User: The target is a MarR family transcriptional regulator from Burkholderiales: MPPDDPLSAAPSATAQRELLYAMGQVHKQWRRIVDRLLSPLGLSQALWLPLLHLAHAPGAMRQKDLAQSLGLDSSSVVRLVDGLAAKGWITRVDDSDRRVKKIELTPEGQAQVQALRGLIEHERALVLHGLSADEIVQTHAVVQRLLARMQALDASPDTTDTDAAGAAPPGDTTPSGPA

The starting design is a 77-residue minibinder: SNFKFTREKHIRLVLILLKVFKEYKFKSKEQQLEFVALFDEIDDAFNQRDYEKLKELIKELEEKFGENKELDDLVNE

Co-folded model of the target and the binder:
Amino acid sequence: MPPDDPLSAAPSATAQRELLYAMGQVHKQWRRIVDRLLSPLGLSQALWLPLLHLAHAPGAMRQKDLAQSLGLDSSSVVRLVDGLAAKGWITRVDDSDRRVKKIELTPEGQAQVQALRGLIEHERALVLHGLSADEIVQTHAVVQRLLARMQALDASPDTTDTDAAGAAPPGDTTPSGPA
Amino acid sequence: SNFKFTREKHIRLVLILLKVFKEYKFKSKEQQLEFVALFDEIDDAFNQRDYEKLKELIKELEEKFGENKELDDLVNE
């Protein structure tokens, strides 16, 4: 627009600086909402998050894959698995390769997951209320592209060879940390 | 119907269903999974705010897994 104030930042420059921070805040707020929602069920985030990850698996899930999806080291995931097993929500599954440790939900674990999903689905609808279908679809598509880009950059540790990877170096966000 | 589909009622419904699952003496894994499937349908009816379907499904659950006063009281609020 012709009447640019030199002290005001262009809207696209502001969005570029703030986008990834804002996505982080959305994620944190959603986790807080779910935690409050499920606390009457006695389910802390340490319990409901692994249950949801197991529910998304198409069958028995490798314990190491669960650890990776949750960002846990091997000792932490062992304690988590032991805790879920002690509640009767998961069980070990035999694998032809005995080095592979797989776990799956029991019927009681599936009942717990059903309880979680029903409550979460309602809350998700409330959170998304007021967004158009187009906004939701476009946002999802953009977020998926960003995720794929970040995963590709993370898989290419030798940046001196990035011309083979085709990655663009600009777009690094300065963390907006002002309180 | 004047039944109100509130978050509080949804949580109470879920807690009752989990309690029934824990207390019922299932004869098989298949019967446990039948309950979970019915749980899913009840939850869907609640989320769709479909009171008549909710009542129908709760009646089916009680026919298969035993009457439950807490569940009856919740549905008739």
């Amino acid at each position: 627009m012709p009447p640019d104030d030199p002290l005001s930042a262009a809207p696209s420059a502001t969005a570029q600086r703030e986008l990834l921070y804002a996505m982080g805040q959305v994620h944190k707020q959603w986790r807080r909402i779910v935690d409050r929602l499920l606390s009457p069920l006695g389910l802390s985030q340490a319990l409901w998050l692994p249950l949801l990850h197991l529910a998304h698996a198409p069958g028995a899930m490798r314990q190491k894959d669960l650890a990776q999806s949750l960002g846990l080291d091997s000792s932490s995931v062992v304690r988590l698995v032991d805790g879920l097993a002690a509640k009767g929500w998961i069980t070990r599954v035999d694998d032809s390769d005995r080095r592979v440790k797989k776990i799956e939900l029991t019927p009681e674990g599936q009942a717990q997951v059903q309880a979680l999903r029903g409550l979460i689905e309602h809350e998700r609808a409330l959170v998304l209320h007021g967004l158009s279908a187009d906004e939701i679809v476009q946002t999802h598509a953009v977020v998926q592209r960003l995720l794929a880009r970040m995963q590709a950059l993370d898989a290419s540790p030798d940046t001196t060879d990035t011309d083979a990877a085709g990655a663009a170096p600009p777009g690094d966000t300065t963390p907006s940390g002002p309180a | 119907s004047n039944f109100k589909f509130t978050r509080e009622k949804h949580i109470r419904l879920v807690l009752i269903l989990l309690k029934v699952f824990k207390e019922y003496k299932f004869k098989s894994k298949e019967q446990q999974l039948e309950f979970v499937a019915l749980f899913d349908e009840i939850d869907d009816a609640f989320n769709q705010r479909d009171y008549e379907k909710l009542k129908e499904l709760i009646k089916e659950l009680e026919e298969k897994f035993g009457e439950n006063k807490e569940l009856d009281d919740l549905v008739n609020e």

How does it sit on the target?

Advisor: Every structure and binding outcome here is predicted, not measured. On the binder's first helix, His10, Ile11, Val14, Leu15, Leu18 and Phe21 cover a largely nonpolar target patch including Pro40, Leu41, Ala111, Ala115 and Leu119. Binder Arg7 forms a salt bridge with target Glu123. The second helix runs along the target from Pro107 past Gln114 to Glu121.

User: What does R7G/L33E do in the first trial?

Advisor: Computed binding goes down sharply. Binder Arg7 originally meets target Leu37 and Glu123, while binder Leu33 rests on target Pro107. The variant has no reliable placement, so the loss of the salt bridge and nonpolar packing is only a plausible cause.

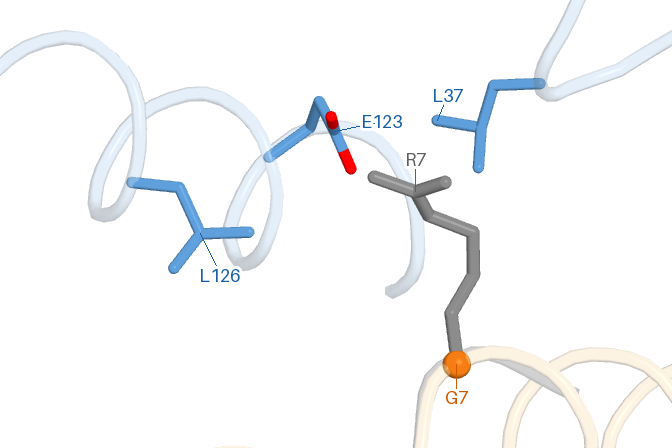
R7G overlaid on the earlier pose, with the old side chain gray, the new residue orange, and target Leu37, Glu123 and Leu126 blue. These views use one predicted model apiece and draw its polar contacts as dashes; the description keeps to bonds found in a majority of the models.

User: And L33K/E70D?

Advisor: The modelled interface deteriorates badly. Binder Lys33 lacks leucine's contact with target Pro107, and binder Lys29 loses that proline too. Binder position 70 has no lasting target contact either way, which points toward Lys33 without isolating it.

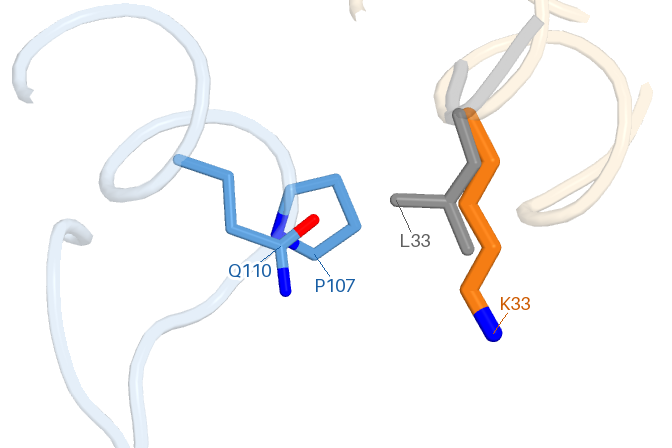
L33K beside target Pro107 and Gln110.

User: What about L18Y/F21K?

Advisor: Computed binding drops steeply. Binder Leu18 and Phe21 normally cover the target around Ala111, from Pro107 to Ala115. No dependable arrangement emerges afterward; added bulk and charge may suit this close-fitting surface poorly.

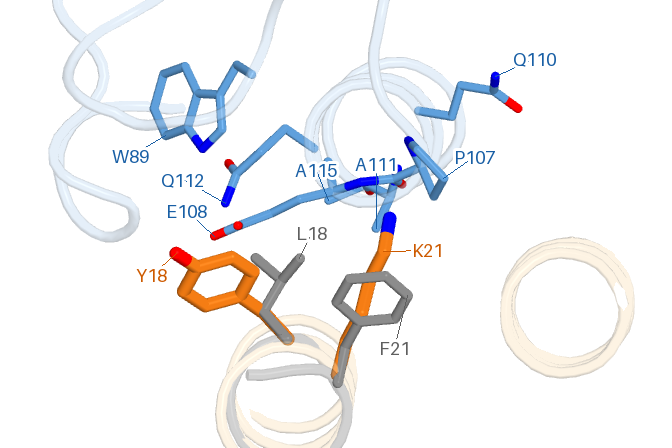
L18Y/F21K overlaid on the earlier pose, near target Pro107, Glu108, Ala111 and Ala115.

User: How does R7F/L18K fare?

Advisor: The modelled interface is much worse, and the binder's position becomes uncertain. Phenylalanine cannot keep arginine's salt bridge to target Glu123, and lysine would bring charge against target Ala111 and Ala115. Either could contribute.

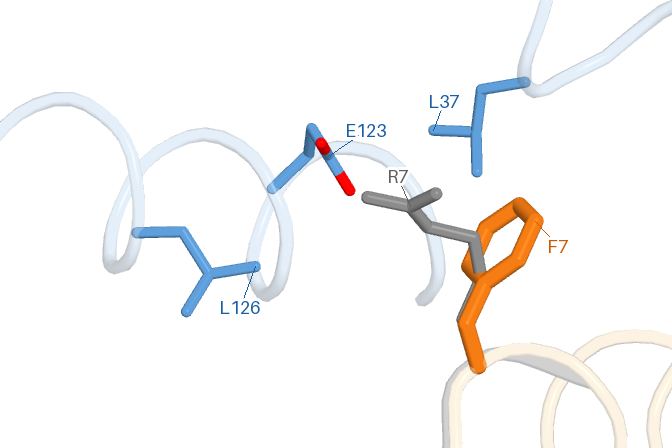
R7F overlaid on the earlier pose, near target Leu37, Glu123 and Leu126.

User: What happens with I11F/F21S/R49N?

Advisor: Computed binding falls a long way, with no trustworthy pose. Beforehand, binder Ile11 lies against target Pro40 and Leu119, binder Phe21 covers target Pro107, and binder Arg49, in a loop, grazes target His122. Crowding at 11 or lost coverage at 21 might be responsible.

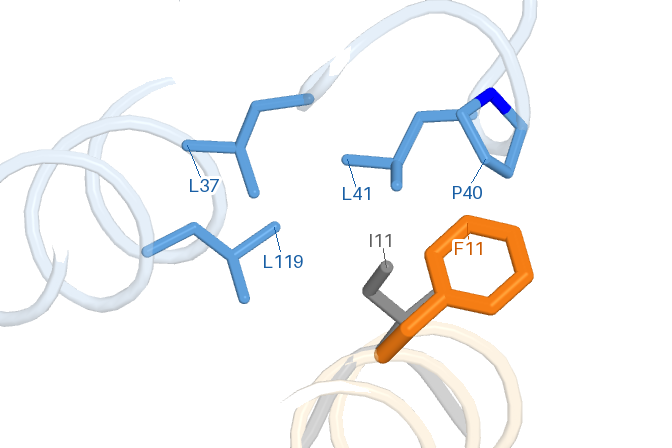
I11F overlaid on the earlier pose, among target Leu37, Pro40, Leu41 and Leu119.

User: And V36T/N47L, on the second helix?

Advisor: The modelled interface deteriorates severely. Binder Val36 starts against target Gln110 and Ala111, and binder Asn47 hydrogen-bonds to the backbone of target Gly118. Threonine adds polarity and leucine's side chain cannot make that bond, but the new contacts are too uncertain to read.

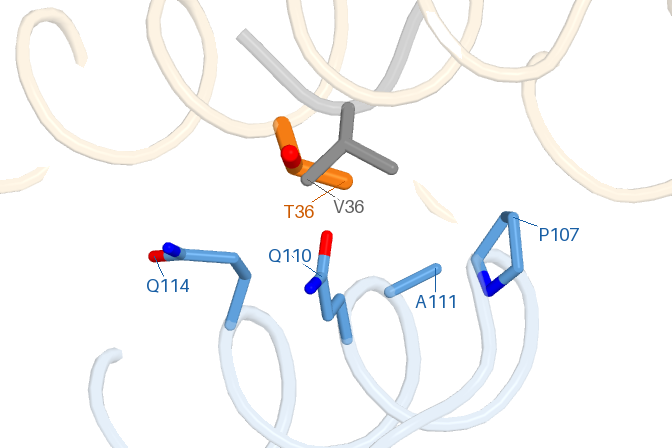
V36T near target Pro107, Gln110, Ala111 and Gln114.

User: What does L18F/R49F give?

Advisor: A large fall in computed binding. Binder Phe18 keeps target Ala111 and Gln112 but loses Ala115, although binder Leu15 gains target Pro40. Binder position 49 still only brushes target His122. The rigid ring at 18 may fit less well than leucine.

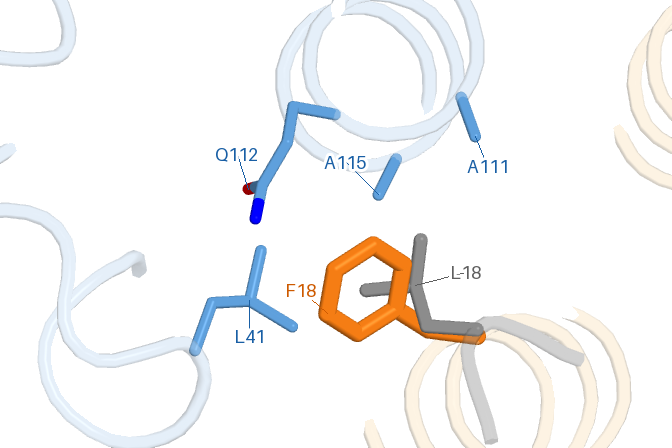
L18F among target Leu41, Ala111, Gln112 and Ala115.

User: How about V14Y/N47S?

Advisor: Computed binding goes far down, and the binder has no clear placement. Binder Val14 nestles among target Leu41, Ala115 and Leu119, where tyrosine is probably too large. Serine may also fall short of asparagine's bond to target Gly118.

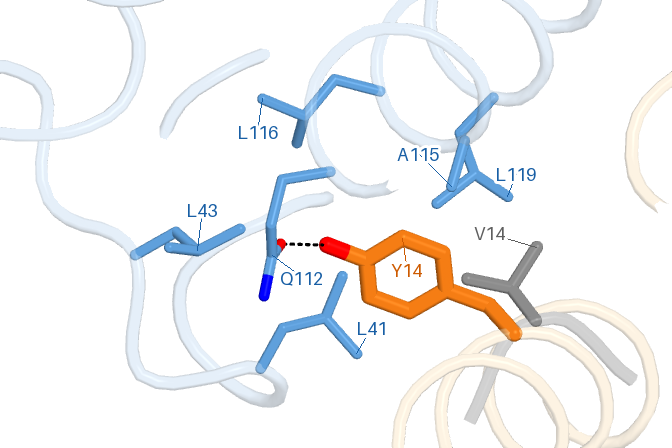
V14Y with target Leu41, Ala115, Leu116 and Leu119.

User: What comes of I11L/A37E?

Advisor: The modelled interface deteriorates. Binder Leu11 keeps target Pro40 but loses Leu119, despite a new hydrogen bond between binder His10 and target His122. Binder position 37 makes no persistent contact in either form, suggesting that branching at 11 matters.

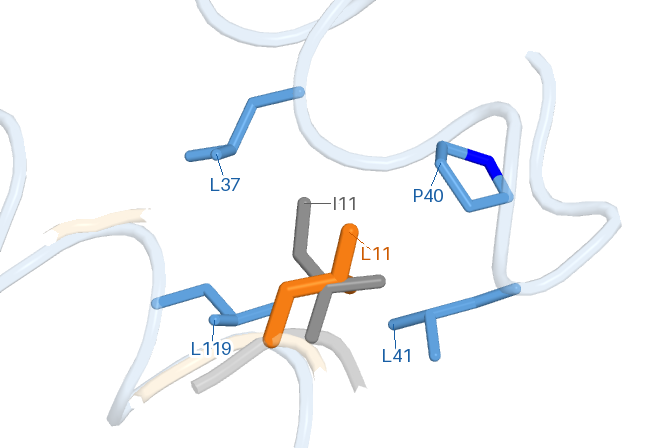
I11L beside target Leu37, Pro40, Leu41 and Leu119.

User: And I11E/F39I?

Advisor: Computed binding declines heavily. Binder Glu11 also retains target Pro40 while losing Leu119. Binder Ile39 keeps phenylalanine's contacts with target Gln114 and Ala115 and adds Ala111, so charge and lost packing at 11 seem the likelier cause.

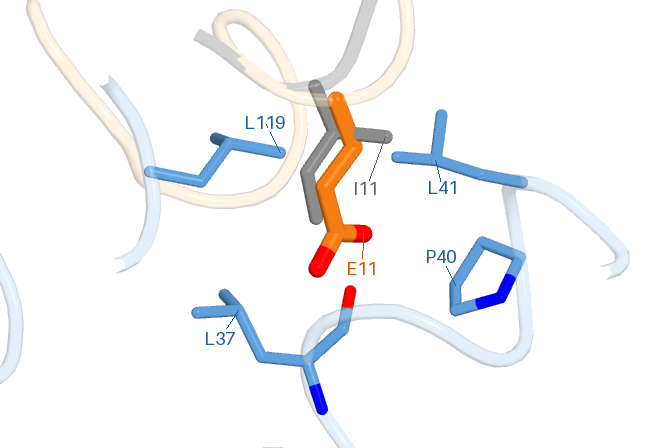
I11E near target Leu37, Pro40, Leu41 and Leu119.

User: What about F39N/D43Q/R49Y?

Advisor: Computed binding goes up, making this the best design so far. Binder Asn39 trades phenylalanine's packing for a hydrogen bond to target Gln114, while binder Tyr49 and His10 both hydrogen-bond to target His122 and lie against it. Binder Ile11 gains target Leu37.

These gains may outweigh a looser contact between binder position 43 and target Gly118, reduced packing on target Ala111, and binder Asp40's lost bond to target Gln114. No substitution can be credited alone.

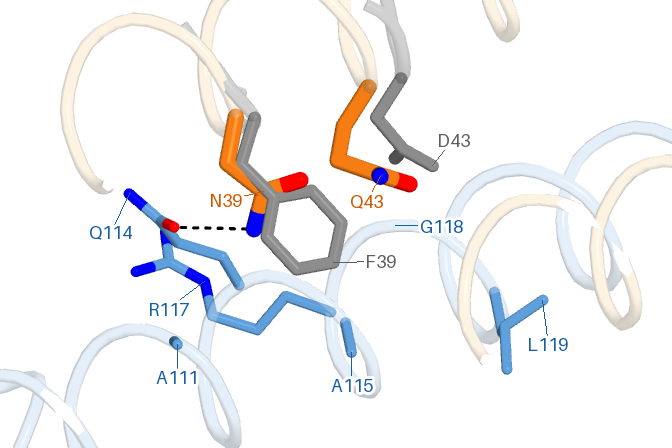
F39N/D43Q along target Gln114, Ala115, Arg117 and Gly118.

User: On that design, what does H10M/Y49R do?

Advisor: The modelled interface improves, and both substitutions carry forward. Binder Met10 covers target Gly118, Leu119 and His122 as histidine does, without the hydrogen bond. Restoring binder Arg49 also gives up a bond to target His122, while binder Asn39 gains packing on target Gln114. Flexible methionine may fit more snugly, but the contacts do not clearly explain the gain.

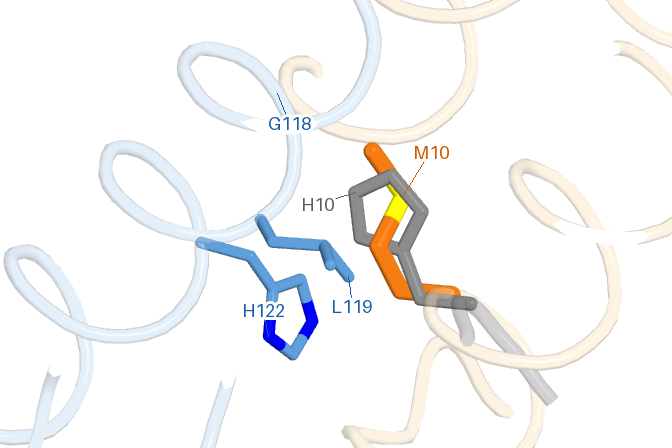
H10M against target Gly118, Leu119 and His122.

User: How does L18T/F21M compare?

Advisor: Computed binding goes down. Binder Met21 preserves phenylalanine's contacts, but binder Thr18 loses target Ala111 and only skims Leu41, Gln112 and Ala115. Threonine is probably too short to fill leucine's space.

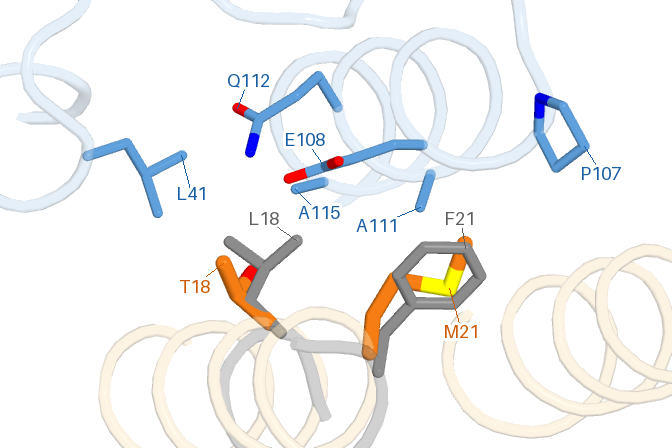
L18T/F21M with target Leu41, Pro107, Ala111 and Ala115.

User: And D40P/F46M?

Advisor: The modelled interface suffers greatly. Binder Pro40 meets target Gln114 more fully than aspartate does, but binder Met46 loses phenylalanine's contact with target His122. Binder Phe5's backbone bond to that histidine also goes, as does binder Ile11's contact with target Leu119. Proline may distort the helix, or the missing ring may matter.

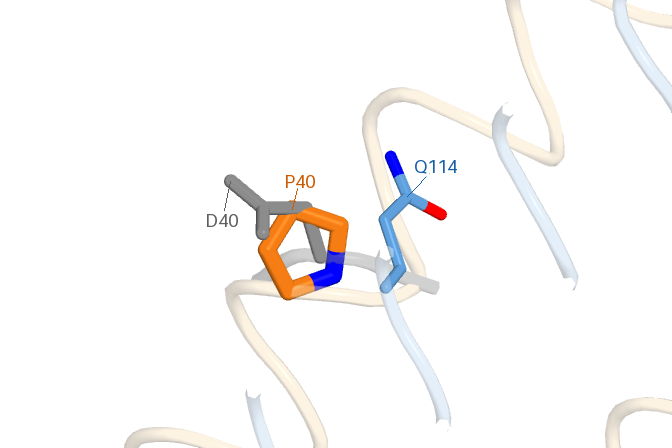
D40P beside target Gln114.

User: What follows from R7K/Q32R/L33Y?

Advisor: Computed binding plunges, leaving no credible pose. Lysine keeps the charge but may not reproduce arginine's reach to target Glu123. Binder Gln32 and Leu33 both rest on target Pro107, where larger replacements could crowd. This trial cannot separate those effects.

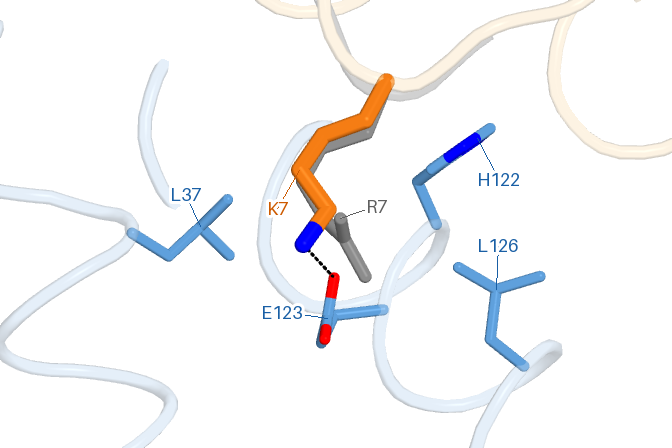
R7K near target Leu37, His122, Glu123 and Leu126.

User: What does N39S/D40K do?

Advisor: Computed binding rises, and this becomes the best design so far. Binder Ser39 gives up asparagine's contacts with target Gln114, while binder Lys40 lies against that glutamine, which aspartate scarcely reaches. Lysine's longer chain may supply useful packing, though neither substitution is tested alone.

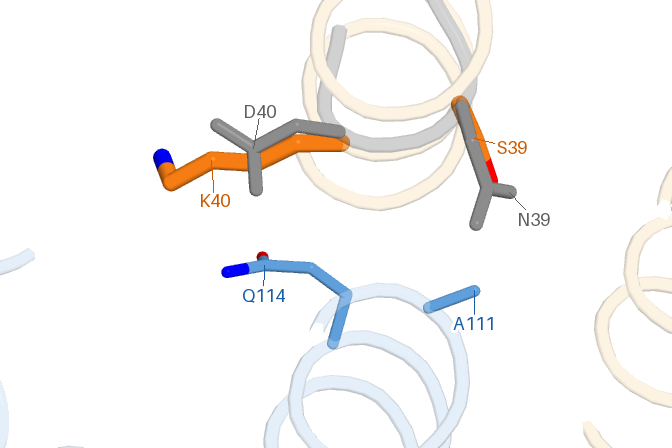
N39S/D40K near target Ala111 and Gln114.

User: And V14D/L15M?

Advisor: The modelled interface deteriorates drastically, with no settled placement. In the best design so far, binder Val14 meets target Ala115 and Leu119, and binder Leu15 meets target Pro40 and Leu41. Burying aspartate in this nonpolar patch is probably costly; methionine's share is unknown.

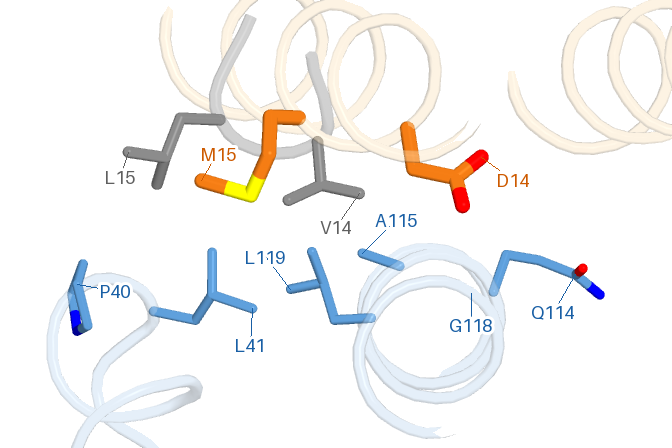
V14D/L15M among target Pro40, Leu41, Ala115 and Leu119.

User: How does M10S/I11R/L18P turn out?

Advisor: Computed binding is far lower, and the pose is unresolved. The original binder residues cover much of the target patch, including Leu41, Ala115 and Leu119. Serine removes bulk, arginine adds charge and proline can break a helix, so any could be harmful.

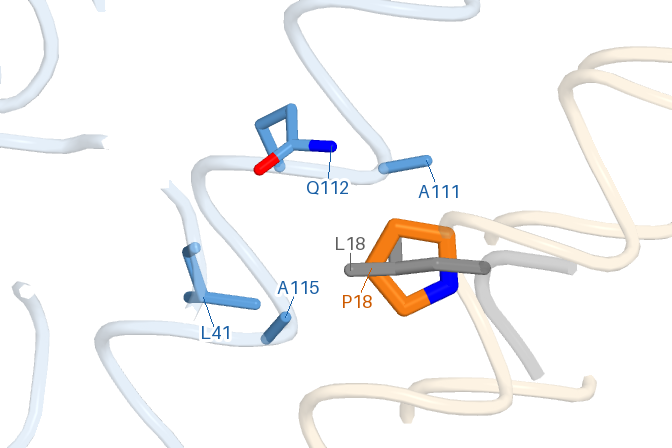
L18P with target Leu41, Ala111, Gln112 and Ala115.

User: Which design is best overall?

Advisor: The one carrying H10M/F39S/D40K/D43Q relative to the start: SNFKFTREKMIRLVLILLKVFKEYKFKSKEQQLEFVALSKEIQDAFNQRDYEKLKELIKELEEKFGENKELDDLVNE

Its computed binding is far better than the starting design's, and its interface is predicted with confidence.

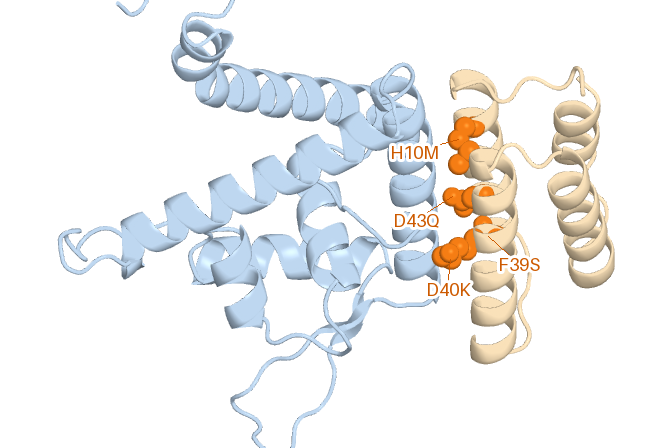
The whole final complex, with the target pale blue, the binder pale orange and the changed side chains as orange spheres.

User: What does this target want from a binder?

Advisor: The predictions favor a closely fitted nonpolar face on the binder's first helix: Met10, branched Ile11, small Val14, Leu15, Leu18 and Phe21. These cover the target around Pro40, Leu41, Ala111, Ala115 and Leu119, with binder Arg7 pairing with target Glu123 at the edge.

On the second helix, they favor keeping binder Leu33 against target Pro107, aromatic binder Phe46 against target His122, and binder Asn47 bonded to the backbone of target Gly118. There is more freedom near target Gln114, where the best design has polar Ser39, Lys40 and Gln43.

They disfavor charge at binder positions 11, 14, 18, 21 and 33, rings at 11, 14 and 18, and proline in either contacting helix. Because the substitutions come in groups, each preference is an inference. Overall, the predictions favor preserving the size and shape of the nonpolar face over simply adding hydrogen bonds.